# Substitutions in a minibinder against a Coprobacillaceae phosphoesterase

The target was a phosphoesterase from Coprobacillaceae.

Target sequence: MSQILIISDSHYLRKNELHQFFKQFPHCSTIIHCGDIYPGYQPDEFDNFYICKGNNDYVNLPRILSFTIDHVRFTITHGHIKNYAYQPDSLLELLNDYPADVICFGHTHIPYFQKTKDCIIINPGSLALGRSYPRQNTYALFDTETKDIHFYDMKTKDEIILENRQL

Starting minibinder sequence: MSFAEKLEDFEETLLSNKNAPEDIKIVVKKNSKGRLKALATLKDGSIVQSPPLKPKNPKSQTIKAKSITEAIEELRKKLAQ

Predicted structure:
């Protein structure tokens, strides 16, 4: 089990809708959510779930969350603070305090991929309210063994090809 | 990953983090399926979260220690790998 489901900005998708979505990925051991989840979310409602606080979240969630899965170090943040989400290169400054191999963020509702010598920076886009062109709701799958990242259309499940950088 | 490897990952993440406190508090939460996660709050309010743990006798609790290493050893003992 080396795949991680990475999602963000699921907004109005409620607990049951997210649960049904997660069931489509029976081989994903871990789910990362980069913030802005449904109103009324309570911590620990989902198993193997790593979530940070978005600008629309009022429940007590961490603004920055660090963890390690299969020897891959993650730091996640929504990115609304310090305008990180619109200047993703600036997320590398987090490595000074929060060493990581992968940084995940959200907020823009636009999928983003950048691989640098120091880490991989990922925004999975919005599961519910995509703002890309053409507009797509998206998610990502990350492989901890290969460190490959793949982005998908939420409705069709077709892969979206993102080069090293999107924006 | 084994229970011991999961605790090693958690400890390594804590030890590498610049904001890790000397006196540490680890909150252990249990879900409805008996899996645990451990959470440590750092000096700046950021969080380090453990991989999911499935001990033989899961119980929510709080561990306080004078060092990260001491806290992890206490967690290992209480969860009975």
């Amino acid at each position: 089990m080396s795949q991680i489901l990475i999602i963000s900005d699921s907004h109005y998708l409620r607990k049951n809708e997210l649960h049904q979505f997660f069931k489509q990925f029976p081989h994903c051991s871990t789910i990362i959510h980069c913030g802005d989840i449904y109103p009324g979310y309570q911590p620990d409602e989902f198993d193997n779930f790593y979530i940070c606080k978005g600008n629309n979240d009022y429940v007590n969630l961490p603004r920055i969350l660090s963890f390690t899965i299969d020897h891959v170090r993650f730091t996640i943040t929504h990115g609304h603070i310090k305008n990180y989400a619109y200047q993703p290169d600036s997320l590398l400054e987090l490595l000074n305090d929060y060493p990581a191999d992968v940084i995940c963020f959200g907020h823009t509702h636009i999928p983003y991929f950048q691989k640098t010598k120091d880490c991989i920076i990922i925004n999975p886009g919005s599961l519910a309210l995509g703002r890309s062109y053409p507009r797509q709701n998206t998610y990502a799958l990350f492989d901890t063994e290969t460190k490959d990242i793949h982005f998908y259309d939420m409705k069709t499940k077709d892969e979206i090809i993102l080069e090293n950088r999107q924006l | 990953m084994s229970f011991a490897e999961k605790l090693e990952d958690f400890e390594e993440t804590l030890l590498s983090n610049k904001n890790a406190p000397e006196d540490i508090k680890i909150v252990v939460k249990k879900n409805s399926k008996g899996r645990l996660k451990a959470l440590a709050t750092l000096k700046d309010g950021s969080i380090v979260q453990s991989p999911p743990l499935k001990p033989k006798n899961p119980k929510s609790q709080t561990i306080k220690a004078k060092s990260i290493t001491e806290a992890i050893e206490e967690l290992r003992k209480k969860l009975a790998q």

All structures and effects on binding described here were computed by a structure prediction model, so they are presumably reasonable estimates but not measurements.

## Asn17Gln

The first mutant lengthened binder Asn17, a loop residue that only grazed target Ser66, Asp97, Tyr98 and Pro99, to glutamine. The modelled interface improved over that of the starting design. Gln17 rested against target Tyr98, probably because the extra methylene brought it within reach of the ring. This mutant became the running best.

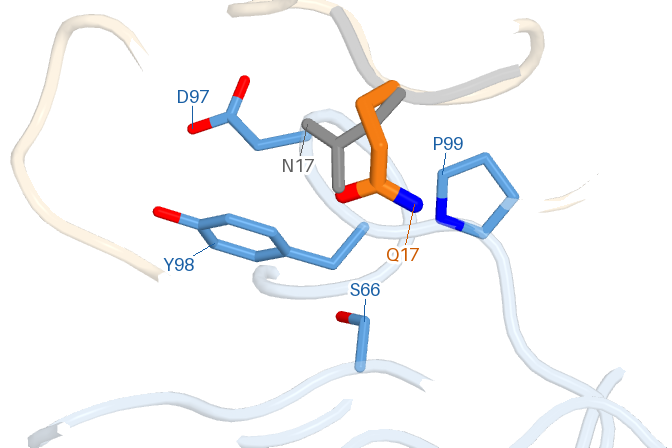
Asn17Gln, with the old side chain in gray, the new one in orange, and target Ser66, Asp97, Tyr98 and Pro99 in blue. In every panel, a dashed line is a polar contact in that particular model; a bond that most other predictions lack is treated as absent in the text.

## Ser16Met and Ser50Thr

Two binder serines were replaced together: Ser16 in the first helix, which brushed target Pro99, and Ser50 in a loop, which lay lightly against target Tyr50. The modelled interface deteriorated sharply. Met16 made only glancing contact with target Arg73, Asp97 and Pro99, and Thr50 gained nothing. Elsewhere, binder Thr13 lost its packing against target Ser66, and binder Gln49 its hydrogen bond to the backbone of target Phe49. The added bulk may have shifted the binder, though neither substitution could be singled out.

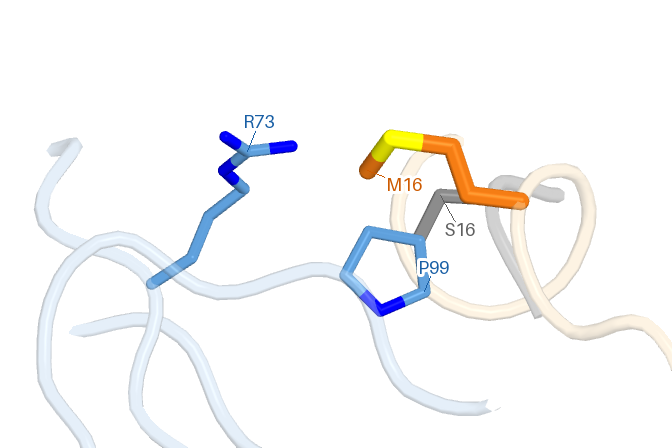
Ser16Met beside target Arg73 and Pro99.

## Lys18Arg

Binder Lys18, a loop residue that lay against target Asp97 and shared a backbone hydrogen bond with it, became arginine. The modelled interface was essentially unchanged, and lysine was retained. Arg18 preserved these contacts and formed a salt bridge with Asp97, suggesting that either long, positive side chain suited this site.

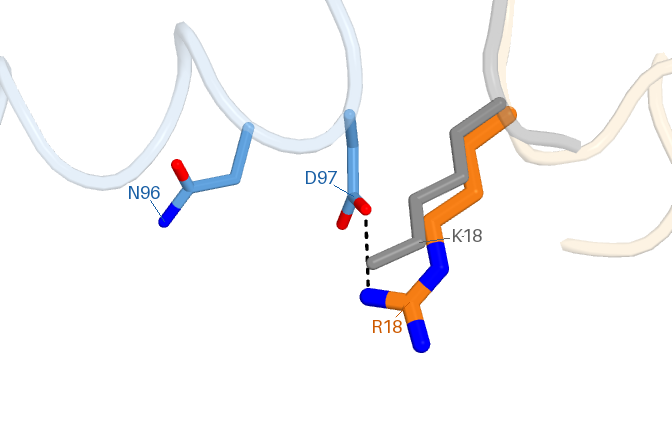
Lys18Arg with target Asn96 and Asp97.

## Lys18Ile

The same lysine, with its side-chain and backbone contacts to target Asp97, was next changed to isoleucine. A large deterioration of the modelled interface followed, and the binder could not be placed reliably. Unlike lysine and arginine, isoleucine is uncharged and branches next to the backbone, so it may have both removed an attraction to Asp97 and distorted the loop.

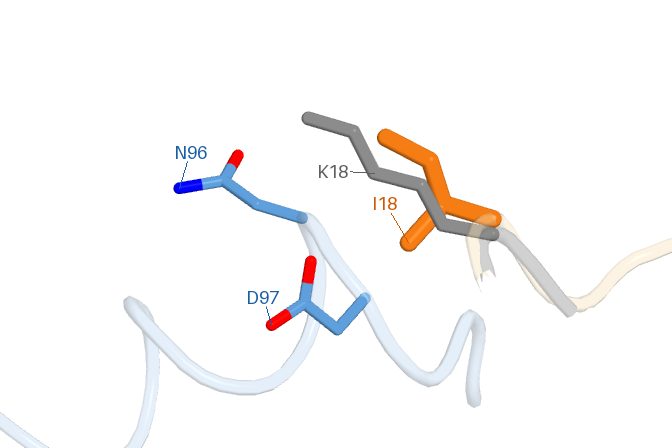
Lys18Ile, overlaid on the earlier design's pose, near target Asn96 and Asp97.

## Val48Met

Methionine replaced Val48, which sat in the binder's third strand and made only marginal contact with target Ser66. The modelled interface deteriorated severely, leaving no dependable binding arrangement. The flanking binder residues, Ile47 and Gln49, paired through their backbones with the target strand at Ile64 and Ser66. Valine favors strand geometry and may have held this segment in shape for pairing.

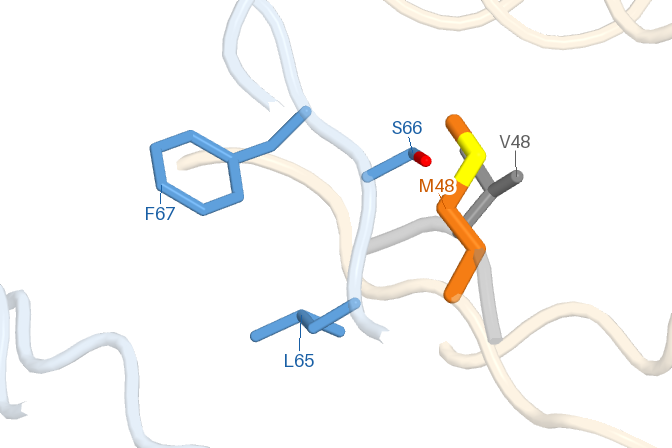
Val48Met, superimposed on the earlier pose, with target Leu65, Ser66 and Phe67.

## Gln49Trp

Binder Gln49, in the third strand, was exchanged for tryptophan. The glutamine had hydrogen-bonded to the backbone of target Phe49, leaned on target Tyr50 and paired its own backbone with target Ser66. This mutant's modelled interface deteriorated greatly, and its position on the target was uncertain. The bulky indole probably could neither fit the space nor reproduce the amide's hydrogen bond.

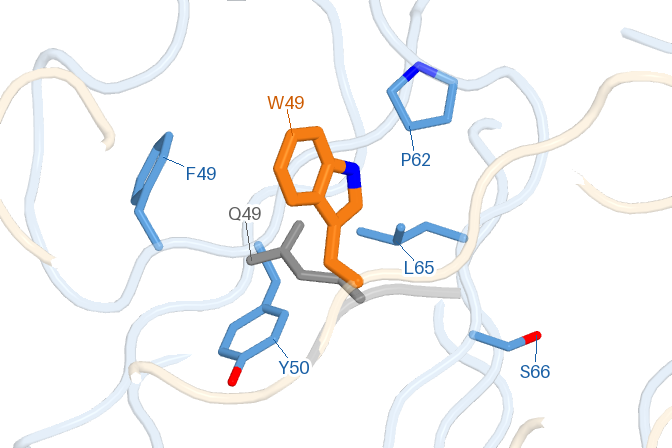
Gln49Trp, placed on the earlier pose, among target Phe49, Tyr50, Pro62, Leu65 and Ser66.

## Val48Tyr

Binder Val48, the strand residue that skimmed target Ser66, was changed to tyrosine. The modelled interface deteriorated markedly, with no trustworthy placement of the binder. Tyrosine is also comfortable in strands, so strand preference alone seemed insufficient, and valine's compact shape may have mattered too.

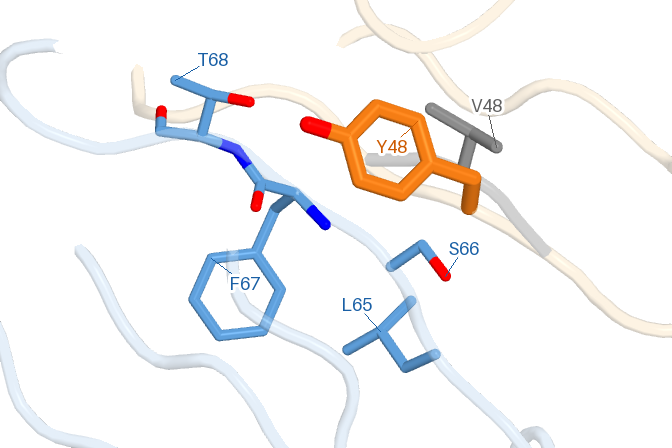
Val48Tyr, overlaid on the earlier pose, alongside target Leu65, Ser66, Phe67 and Thr68.

## Ser16Trp and Pro52Leu

This mutant put tryptophan at the binder's helical Ser16, which grazed target Pro99, and leucine at its loop residue Pro52, which rested on target Asn48. Together they made the modelled interface deteriorate steeply. Trp16 nevertheless packed against target Arg73 and Pro99, while Leu52 met target Asp47 and made a backbone hydrogen bond to target Asn48. These contacts did not explain the result, although losing proline's rigidity might have contributed.

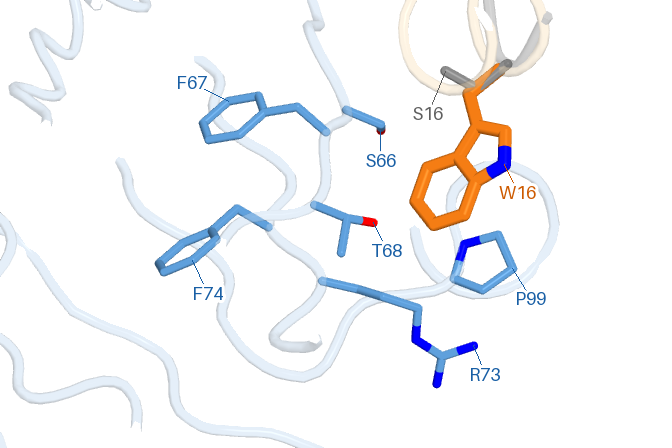
Ser16Trp, with the old binder laid onto the new pose, near target residues including Arg73, Phe74 and Pro99.

## Lys33Arg

Arginine replaced binder Lys33, a loop residue in slight contact with target Asp47. The modelled interface held about level, and the substitution was not kept. Arg33 lay against Asp47, formed a salt bridge with it and hydrogen-bonded to the backbone of target Asp44. The cost of ordering and desolvating a flexible, charged side chain may have cancelled these gains.

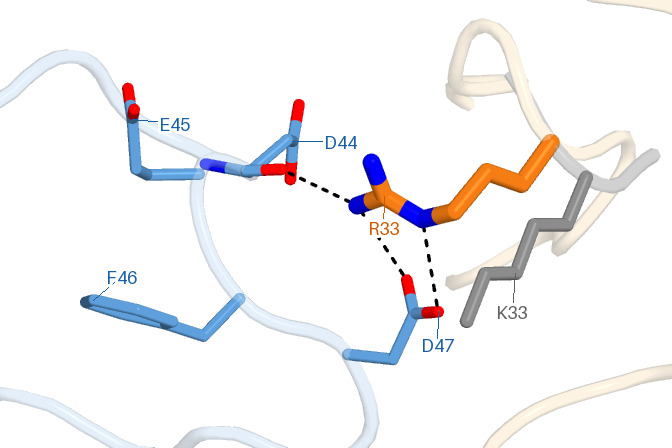
Lys33Arg with target Asp44, Glu45, Phe46 and Asp47.

## Asp44Met

The binder's own Asp44, a loop residue hydrogen-bonded to target Tyr98, became methionine. The modelled interface deteriorated heavily, and no reliable complex emerged. Methionine is a poor stand-in for a carboxylate as the partner of a tyrosine hydroxyl, and it may also have supported the binder's turn less well.

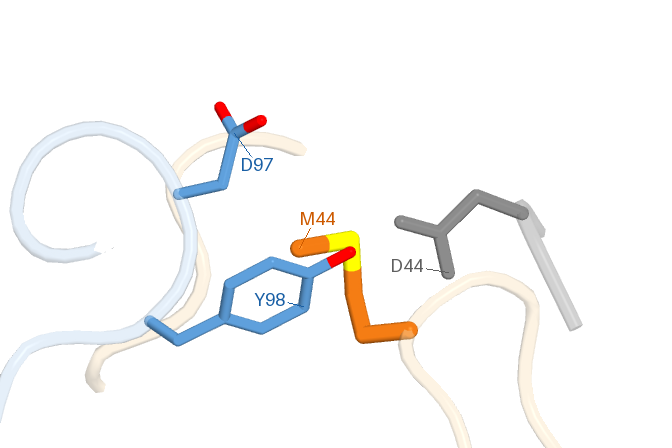
Binder Asp44Met, superimposed on the earlier pose, near target Asp97 and Tyr98.

## Val48Asn

Asparagine was substituted for binder Val48, at the fringe of target Ser66. Deterioration of the modelled interface was severe, and the binder's placement was unresolved. Asparagine is close to valine in size but polar and less suited to strands. Taken with the methionine and tyrosine mutants, this suggested a need for a compact, hydrophobic, strand-forming residue.

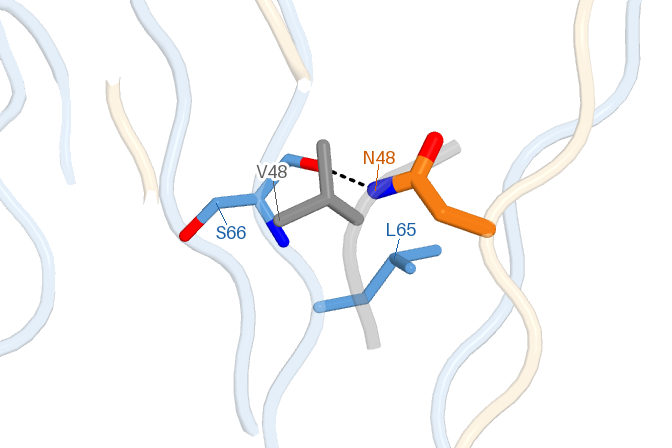
Val48Asn beside target Leu65 and Ser66.

## Pro51Ala

Binder Pro51, in the loop after the third strand and lightly touching target Tyr50 and Thr68, was changed to alanine. The modelled interface improved, and Ala51 joined Gln17 in the running best. Alanine itself added only a faint contact with target Ile69. Farther away, binder Lys29 gained a salt bridge to target Asp44, and binder Asn31 settled against target Asp47. Binder Thr13 lost its packing with target Phe67, and binder Arg35 its salt bridge to target Asp47. Freeing the loop may have let the binder seat itself more favorably overall.

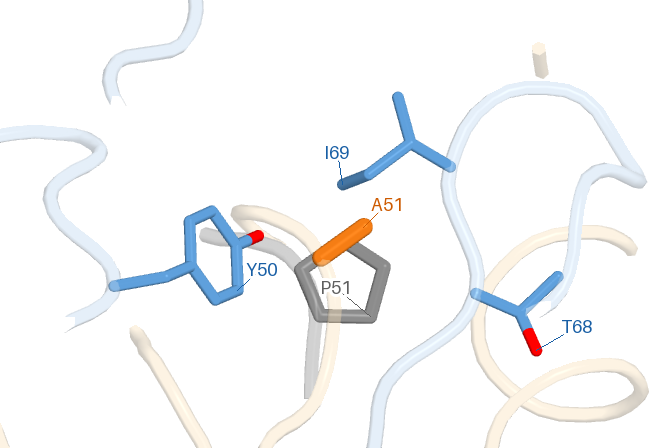
Pro51Ala with target Tyr50, Thr68 and Ile69.

## Pro52Ala

The adjacent binder Pro52, which sat against target Asn48, was also changed to alanine. Here the modelled interface deteriorated sharply. Ala52 only skimmed target Asn48 and Tyr50. The newly gained contacts of binder Lys29 and Asn31 disappeared, as did the packing of Gln17 on target Tyr98. The proline ring therefore appeared to help position the binder well beyond its own contact.

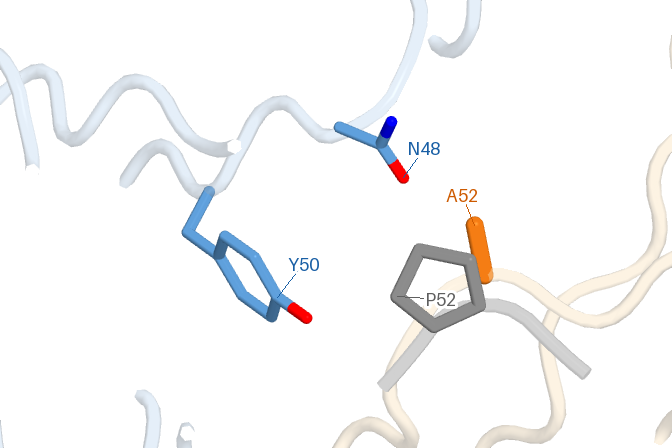
Pro52Ala near target Asn48 and Tyr50.

## Glu12Lys

This substitution reversed the charge of binder Glu12, a residue of the first helix with no persistent target contact. It left the modelled interface much as it was and was not carried forward. Lys12 found no steady partner either, which probably explained why its charge mattered little.

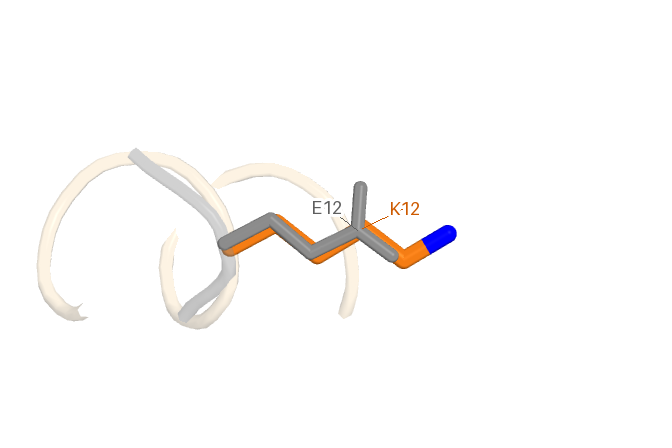
Glu12Lys, with no target residue close enough to be drawn.

## Asp9Ala and Pro52Ala

Alanine replaced both binder Asp9, which lay on target Thr68 from the first helix, and binder Pro52, the loop residue against target Asn48. The modelled interface deteriorated. Ala9 still packed against Thr68, but Ala52 only brushed target Asn48 and Tyr50, and the binder again lost the Lys29 salt bridge and Asn31 packing. The setback was smaller than with Pro52Ala alone, so Asp9Ala may have partly compensated, although it was never tested by itself.

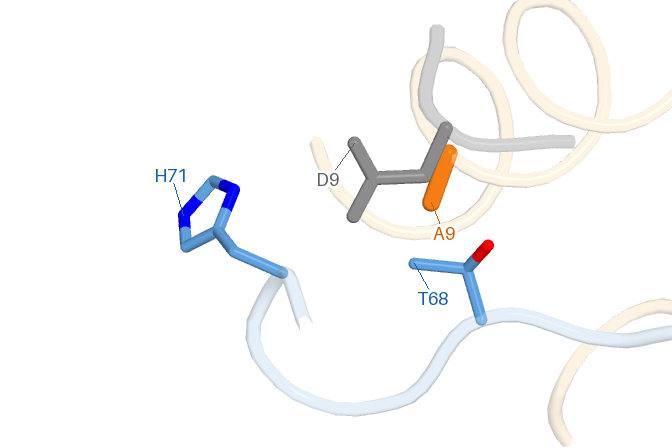
Asp9Ala beside target Thr68 and His71.

## Asn19Phe and Ala38Leu

Binder Asn19, a loop residue in faint contact with target Asp97 and Tyr98, became phenylalanine, while Ala38, in the second strand and without a steady target contact, became leucine. The modelled interface improved, and both substitutions entered the running best. Phe19 packed against Asp97 and Tyr98, plausibly because its ring offered a broader nonpolar surface to the tyrosine. Leu38 made no lasting target contact but could have filled space within the binder. Their contributions were not separated.

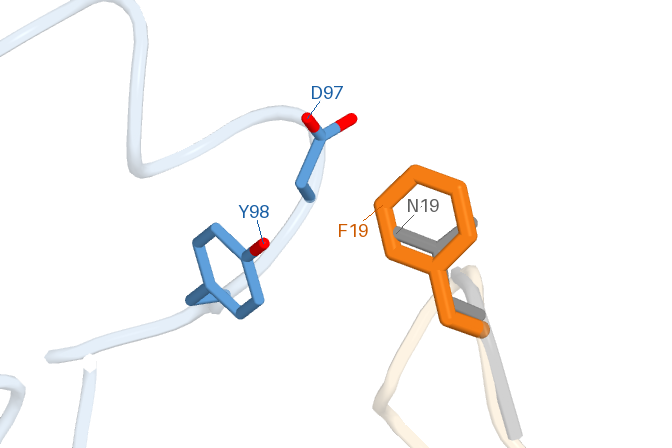
Asn19Phe with target Asp97 and Tyr98.

## Asp44Lys

Lysine replaced binder Asp44, the loop residue that hydrogen-bonded to target Tyr98. The modelled interface deteriorated greatly, and the binder had no well-defined position. Lysine's charged amine cannot accept a hydrogen bond. Since methionine had fared similarly, loss of the aspartate was a likelier cause than the positive charge alone.

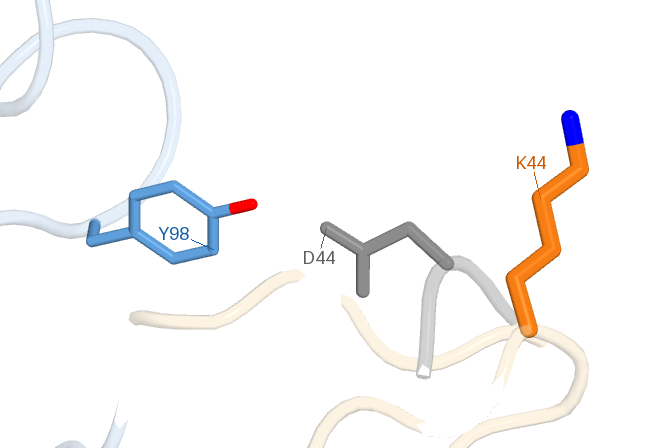
Binder Asp44Lys, overlaid on the earlier pose, next to target Tyr98.

## The design carrying Asn17Gln, Asn19Phe, Ala38Leu and Pro51Ala

The best design overall combined these four substitutions. Its modelled interface was greatly improved over the starting one and was predicted with confidence.

Final sequence: MSFAEKLEDFEETLLSQKFAPEDIKIVVKKNSKGRLKLLATLKDGSIVQSAPLKPKNPKSQTIKAKSITEAIEELRKKLAQ

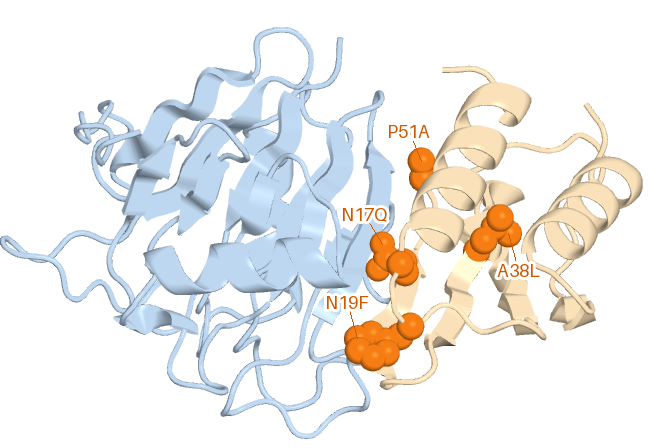
The final complex, with the target in pale blue, the binder in pale orange and the side chains that differ from the start as orange spheres.

## What the predictions favored

The predictions favored a binder whose third strand paired with the target strand at Ile64 and Ser66. On that binder strand, hydrophobic Ile47 covered target Pro62 and Leu65, compact Val48 apparently maintained the geometry, and the amide of Gln49 reached the backbone of target Phe49. In the following loop, alanine was preferred at position 51 and proline at position 52.

Around target Asp97 and Tyr98, the favored binder had glutamine at 17, a long positive side chain at 18 and a hydrogen-bonding aspartate at 44. Aromatic Phe19 joined this patch, though its benefit was seen only together with Leu38. At the acidic target loop, binder Lys29 and Lys37 formed salt bridges with target Asp44, and binder Asn31 hydrogen-bonded to target Asp47.

The predictions argued against larger or polar residues at binder position 48, tryptophan at 49, isoleucine at 18, and replacing Asp44 or Pro52. Bulky residues at 16 also fared poorly, but were tested only in pairs. Extra salt bridges from arginine at 18 or 33 brought no clear predicted gain.